# Mutations in a minibinder for peptide-methionine (S)-S-oxide reductase

The target is peptide-methionine (S)-S-oxide reductase.

Target sequence: MTLEAGVKIGLGGGCHWCTEAVFQAIAGISKVEQGFIRSDPPENAWSEAVVVTFDPVALPLEVLLEIHLRTHSSTSHHKMRGKYRSAVYVYDAGTGVKVGRLMRALQQRFDEPLVTRVMTLAEFKASDEQFRNYYAKGPERPFCKTYIDPKLALLRKQFAAALKPERLEAAE

Starting binder sequence: QRRLSRREIREMKRALRRILRQLEDYFTSDAMMAKMIAPQMLDLLEMMEENPDNERLEDMLDAKLRELMEIYREMV

A model of the two together, with the target as the first chain:
Amino acid sequence: MTLEAGVKIGLGGGCHWCTEAVFQAIAGISKVEQGFIRSDPPENAWSEAVVVTFDPVALPLEVLLEIHLRTHSSTSHHKMRGKYRSAVYVYDAGTGVKVGRLMRALQQRFDEPLVTRVMTLAEFKASDEQFRNYYAKGPERPFCKTYIDPKLALLRKQFAAALKPERLEAAE
Amino acid sequence: QRRLSRREIREMKRALRRILRQLEDYFTSDAMMAKMIAPQMLDLLEMMEENPDNERLEDMLDAKLRELMEIYREMV
Repeated sequence: MTLEAGVKIGLGGGCHWCTEAVFQAIAGISKVEQGFIRSDPPENAWSEAVVVTFDPVALPLEVLLEIHLRTHSSTSHHKMRGKYRSAVYVYDAGTGVKVGRLMRALQQRFDEPLVTRVMTLAEFKASDEQFRNYYAKGPERPFCKTYIDPKLALLRKQFAAALKPERLEAAE
Repeated sequence: QRRLSRREIREMKRALRRILRQLEDYFTSDAMMAKMIAPQMLDLLEMMEENPDNERLEDMLDAKLRELMEIYREMV
């Protein structure tokens, strides 16, 4: 079994502690790598992100994208967007076309324009080990309760079919 | 490179909590970013108290401080 060859996609939009926790809860994702991504100029500054590896049969790309859009402020502009870019990062143009099409369809499900853009994943830099798995290491921290738990609750309410079985049992 | 003293950590925590109180009734997108960054810094400061010789924690704190002060100065 060669699950290492799953599809890889980068996700940016908020704090990568939050994004990491959200996607670690999702079935069909075999790896979540917390770090920073740069794209091609002018978006070539390091920005907080994760890279996920997933099985598109188990987790349809459209579902992955909607989870991302619903779990960060995907319609909000702010001055820190250079360090917290709202983006879906892809390694190749073919995947970029597919994501672009899906994003246009998903826009219809949001009342405000999405600020999330499809970008090239030019380079990924992993976080230092001590910062990884932030939620798992201390889920009772005030940051986790304020900023991560509500996102996990949203997954249980709106994306239950995509959650790992053990995360459904923790519902409520 | 100069490490934060125990007193400096305590003073920084106090300043961060003051910022959170000042922003309590602000809900702009910039204010919401500041309200996210400040608690992250409080957690990092607690990690630093447990690991005082950690340069990577100090670098992360510096980066987050610059982000927070940029947002906060423009709001005040």

All structures and changes in binding described here are computed predictions, and none has been checked by experiment.

1. The first mutant, E67D, is favored by the calculation over the starting binder. In the binder's third helix, E67 lies against target residues M80, K83 and Y84 and hydrogen-bonds to Y84. Aspartate stays against M80 and K83, lets go of Y84 and forms a salt bridge with K83. The shorter side chain probably places the same negative charge where the lysine can use it better. This mutant becomes the parent, the best design so far, on which further mutations are made and against which they are judged.

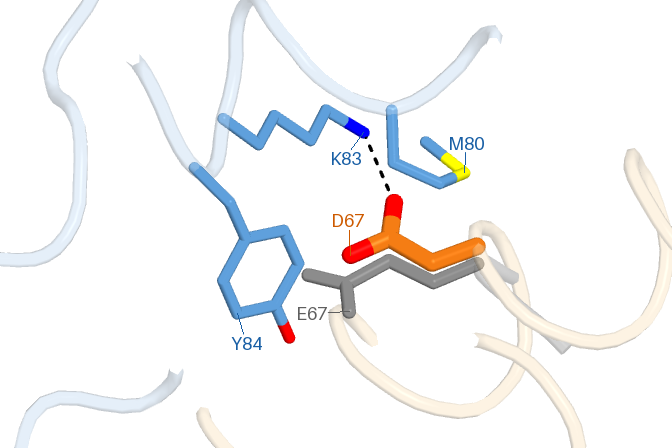
E67D beside target M80, K83 and Y84, with the old side chain in gray, the new one in orange and the target's residues in blue. Each close-up shows one of several predicted models, with close polar atoms joined by dashes; a bond that most other predictions lack is treated as absent in the text.

2. The calculation strongly disfavors M36F. From the second helix, the parent's M36 reaches in among target C15, Y84, F143 and Y147. With phenylalanine there, the binder can no longer be placed reliably, so the new contacts are unknown. An aromatic ring might seem a natural partner for these residues, but it is broad and rigid, and may not fit a space into which methionine can bend. M36 stays.

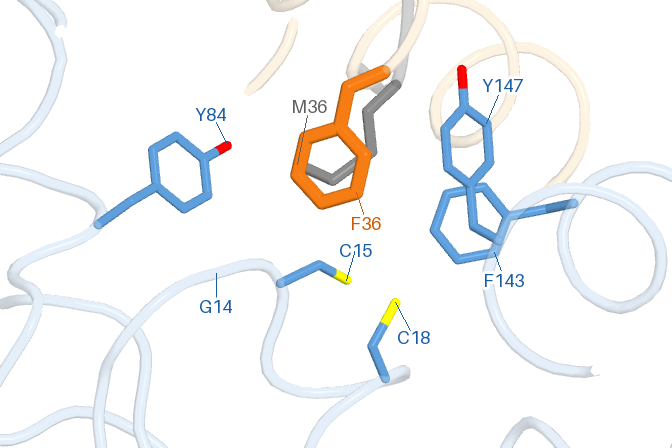
M36F with target G14, C15, C18, Y84, F143 and Y147.

3. I71L, in the third helix, is favored and passes into the parent. Leucine rests on target K79 and M80, just as isoleucine does. Nearby, binder E70 comes to lie against M80, while the more distant D43 loses touch with target W17. The contacts give no clear explanation, though moving the side-chain branch away from the backbone may improve the fit, and leucine generally suits a helix better.

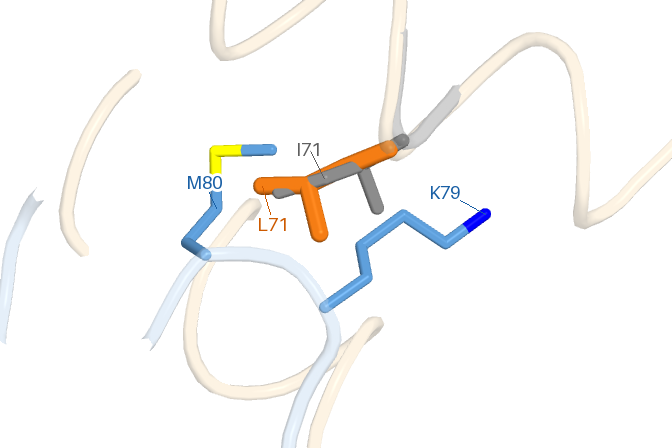
I71L beside target K79 and M80.

4. N54Y is disfavored by the calculation. N54, in the loop between the binder's second and third helices, hydrogen-bonds to target Q130. Tyrosine merely leans on that glutamine, and a contact gained between binder M36 and target Y84 does not rescue the mutant. A small amide that pairs with another amide appears more useful here than a large ring. The parent keeps N54.

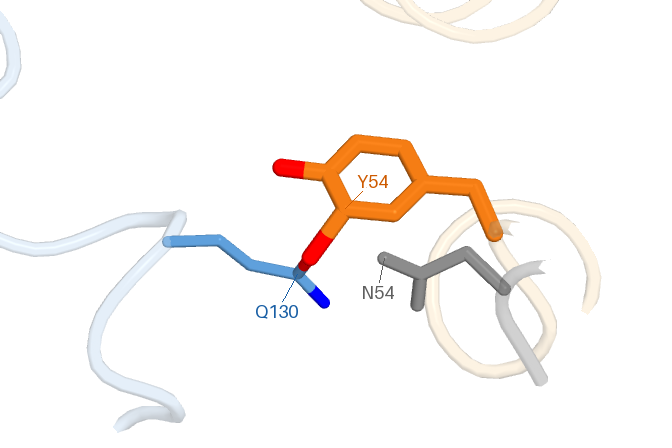
N54Y beside target Q130.

5. A mutant combining S29D, M33F and R56K is favored. In the second helix, S29 hydrogen-bonds to target S76, whereas D29 lies along S76, H77 and H78 and accepts a hydrogen bond from the H77 backbone. F33 keeps the methionine's contacts with target H78 and Y84 and adds M80. In the third helix, K56 still touches target D128 but lacks the arginine's salt bridge. Binder D30, I37 and D43 gain packing against target H78, Y84 and Y134, respectively, while D67 packs less against K83. Fuller coverage of the target loop around H78 plausibly outweighs the losses, although no one mutation can be credited. All three are carried forward.

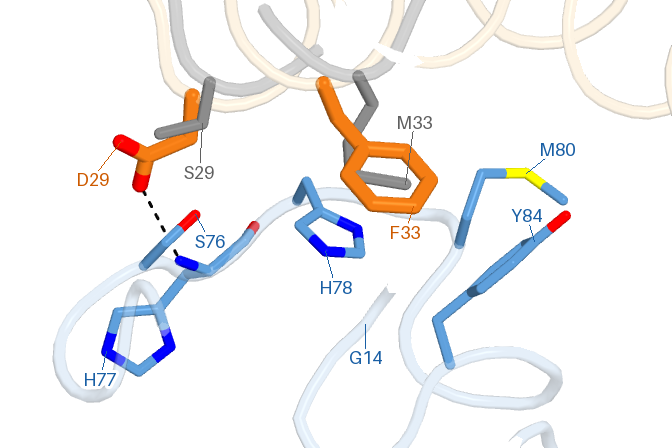
M33F and S29D with target G14, S76, H77, H78, M80 and Y84.

6. The calculation also favors the pair P39V and M60L. In the second helix, P39 touches target Y147, and valine extends this nonpolar contact to F143. Valine also restores the backbone NH that proline lacks, which may let the helix settle differently: the backbone hydrogen bond to Y147 shifts from binder K35 to M36. In the third helix, L60 takes over the methionine's contact with target F131, while binder L44 loses its own contact with that ring. The double mutant becomes the parent.

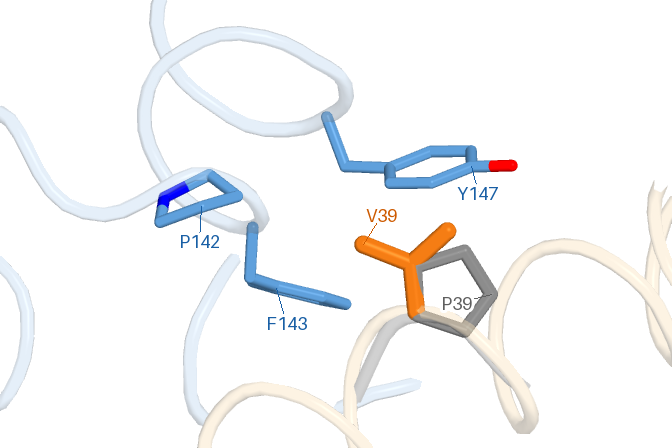
P39V beside target P142, F143 and Y147.

7. Together, D43Y and E74R are disfavored. D43, in the second helix, packs against target Y134 and F143 and hydrogen-bonds to Y134 and the F143 backbone. Tyrosine still touches Y134 and bonds to target R141, but gives up the original hydrogen bonds. In the third helix, E74 forms a salt bridge with target K79, and arginine replaces it with a meeting of like charges. Either loss could account for the result, and both acids are retained.

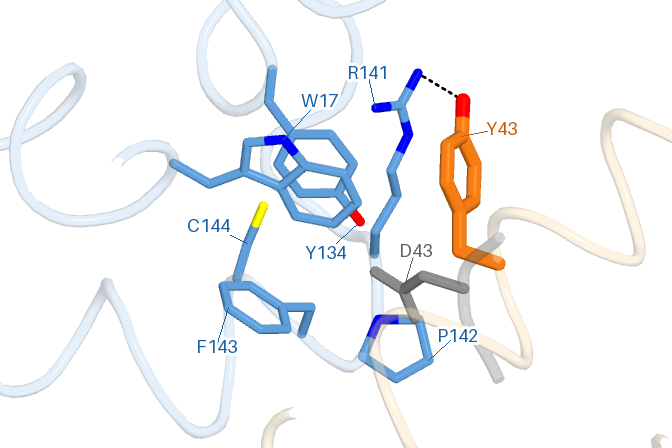
D43Y with target W17, Y134, R141, P142, F143 and C144.

8. M36N, E55K and E58Q in combination are neither favored nor disfavored. N36 falls short of target C15, which methionine reaches, but preserves the packing on F143 and Y147 and the backbone hydrogen bond to Y147. Binder positions 55 and 58, in the third helix, have no lasting contact with the target before or after mutation, which may be why their charges seem unimportant. The parent stands.

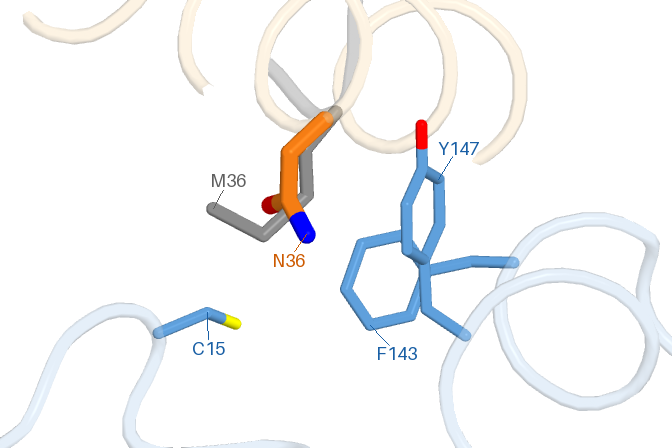
M36N, from the mutant that also carries E55K and E58Q, with target C15, F143 and Y147.

9. Made alone, M36N is neutral in the calculation. Again the contact with target C15 disappears while those with F143 and Y147 survive. Reaching the cysteine therefore seems to add little to predicted binding, and the backbone hydrogen bond does not require methionine. With nothing gained, M36 remains.

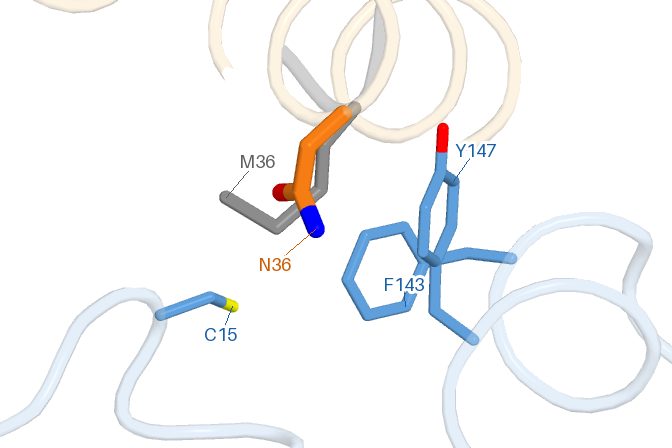
M36N as a single mutation, with target C15, F143 and Y147.

10. The reversion L60M makes no appreciable difference. Both side chains lie against target F131, and binder L44 regains its contact with that ring when methionine returns. Either nonpolar residue seems adequate, which suggests that P39V supplies most of the improvement in mutant 6. The parent keeps L60.

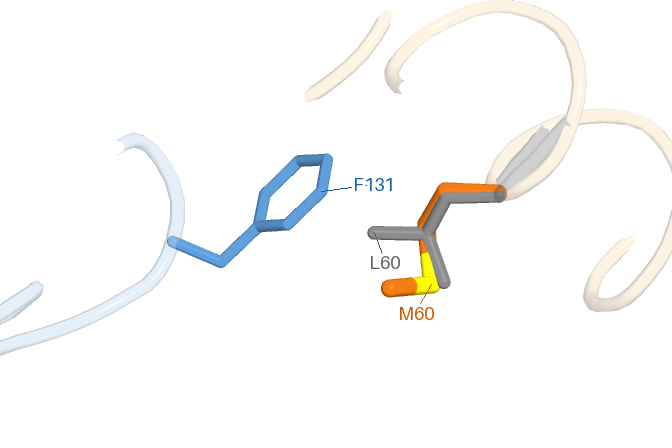
L60M beside target F131.

11. The combination of I37A, L44Y and E74G is heavily disfavored. Alanine loses the contact of I37, in the second helix, with target Y84. Further along that helix, Y44 keeps the leucine's contact with target W17 and adds F131. Glycine abolishes the packing and salt bridge of E74 with target K79, and may also loosen the third helix. Binder D29 loses its contact with S76 and its bond to the H77 backbone, and D30 its packing on H78. There are gains, including a salt bridge from binder D43 to target R141 and packing of M36 on Y84 and D67 on K83. The weakened hold on the target's S76 to K79 loop probably dominates, but the blame cannot be divided among the mutations. None is kept.

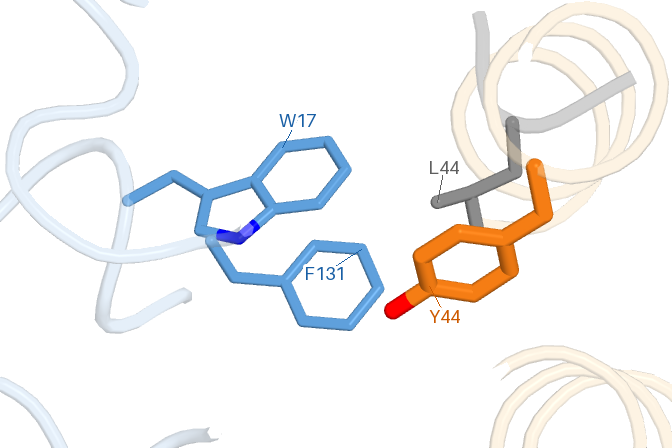
L44Y beside target W17 and F131.

12. The calculation shows no preference between the parent and a mutant with M36N and A63M. N36 holds target F143 and Y147 without reaching C15, which binder Q40 now touches. Position 63, in the third helix, makes no persistent target contact as either alanine or methionine, so the extra nonpolar surface apparently goes unused. Neither mutation is adopted.

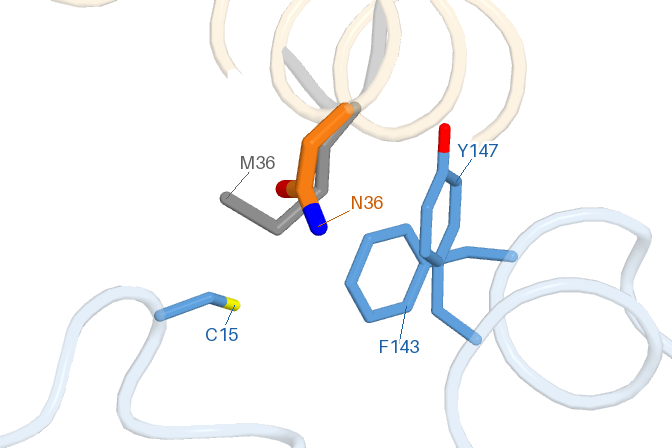
M36N, from the mutant that also carries A63M, with target C15, F143 and Y147.

13. R7K with L65H is likewise neutral, and the parent is unchanged. Position 7 in the binder's first helix and position 65 in its third stay clear of the target with either residue. The first exchange conserves charge and the second adds polarity, but neither offers the target a new partner.

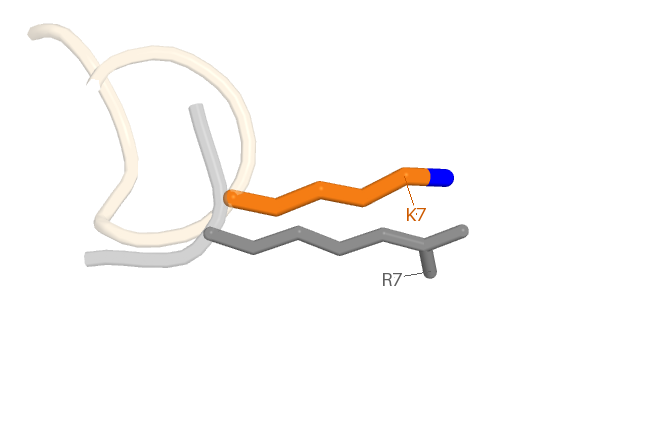
R7K, with no target residue near enough to be drawn.

14. Pairing M36N with D59E leaves the predicted binding about where it is. Asparagine again loses target C15 and retains F143 and Y147. The acid at binder position 59, in the third helix, finds no regular partner on the target at either length. The mutant does not replace the parent.

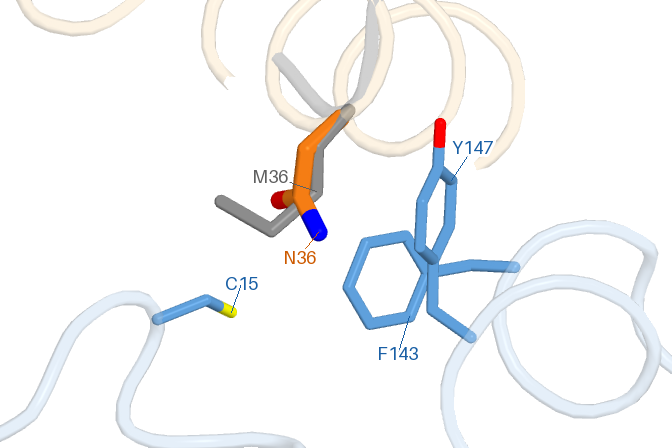
M36N, from the mutant that also carries D59E, with target C15, F143 and Y147.

15. The second-helix mutations M32K, M36N and M47Q together draw an even result from the calculation. M32 has no stable target contact, and K32 only grazes Y147. N36 behaves as before, with binder Q40 picking up target C15. M47 rests on target F131, whereas Q47 leaves it and brushes Y134 and R141. Binder D43 trades its packing and hydrogen bond with F143 for a salt bridge with R141. These changes may offset one another, and the parent is retained.

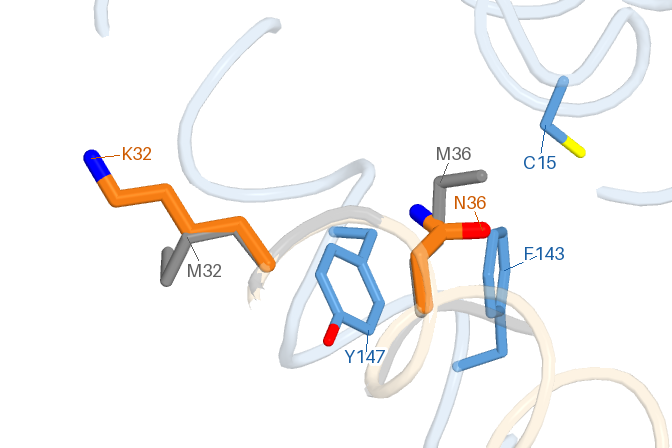
M36N and M32K with target C15, F143 and Y147.

16. M36E is neither favored nor disfavored, so methionine stays. Like asparagine, glutamate misses target C15 but keeps the packing on F143 and Y147 and the backbone hydrogen bond to Y147. Since the position accepts nonpolar, polar and charged side chains, the poor result with phenylalanine most likely reflects size and shape.

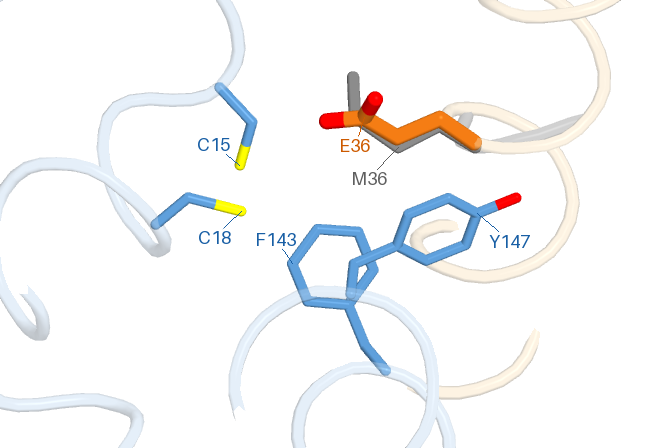
M36E with target C15, C18, F143 and Y147.

17. For E24A, M36N and M47Q together, the calculation finds no real change. Position 24, in the first helix, does not engage the target as either residue. N36 again keeps target F143 and Y147 while binder Q40 touches C15. Q47 exchanges the methionine's contact with target F131 for a hydrogen bond to Y134. Binder D30 loses its packing and salt bridge with target K79, and D43 its packing on Y134. The new contacts may compensate, but the mutations are not kept.

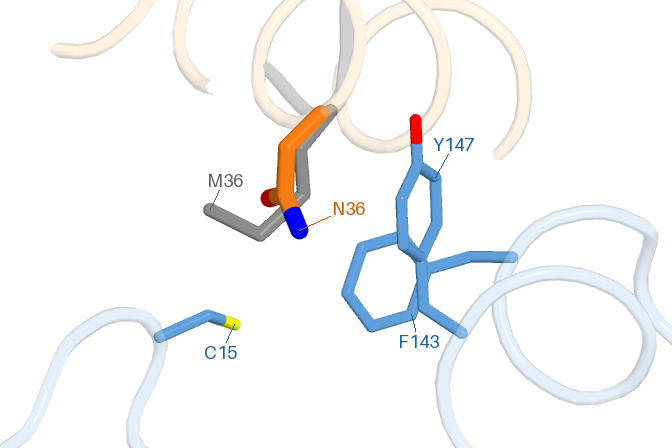
M36N, from the mutant that also carries E24A and M47Q, with target C15, F143 and Y147.

The best design overall is mutant 6, which carries S29D, M33F, P39V, R56K, M60L, E67D and I71L. The calculation favors it strongly over the starting binder and models its interface with confidence.

Final binder sequence: QRRLSRREIREMKRALRRILRQLEDYFTDDAMFAKMIAVQMLDLLEMMEENPDNEKLEDLLDAKLRDLMELYREMV

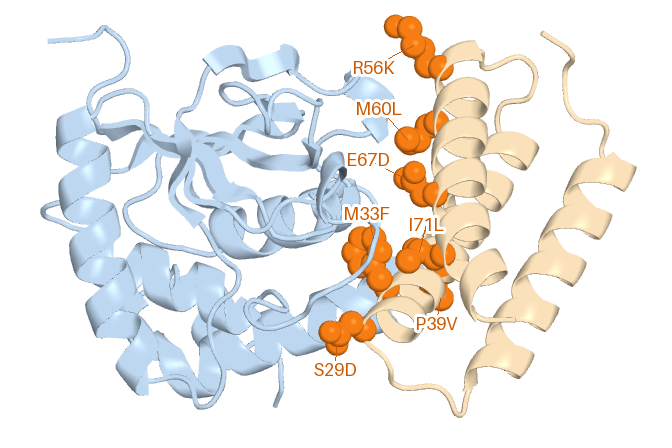
The whole final complex, with the target in pale blue, the binder in pale orange and the side chains that differ from the start as orange spheres.

The predictions favor a binder whose second and third helices combine nonpolar packing with well-placed acids. Around target H78, M80 and Y84, the preferred design presents an aromatic ring at 33 and aliphatic side chains at 37 and 71. Aspartates at 29 and 30 hold the backbone of the target's S76 to K79 loop. D30 and E74 pair with target K79, the short acid D67 with K83, and binder K64 with target E48.

Across the target's other aromatic residues, the favored arrangement has valine at 39 against F143 and Y147, Q40 and L44 against W17, and L57 with leucine or methionine at 60 against F131. D43 bonds to target Y134 and the F143 backbone, and N54 to Q130. Position 36 accepts methionine, asparagine or glutamate.

The calculation argues against phenylalanine at 36 and tyrosine at 54. It also disfavors the combinations that remove the acid at 74 while placing tyrosine at 43, or at 44 with alanine at 37, although their separate effects are unresolved. The mutations made outside the interface bring no predicted benefit.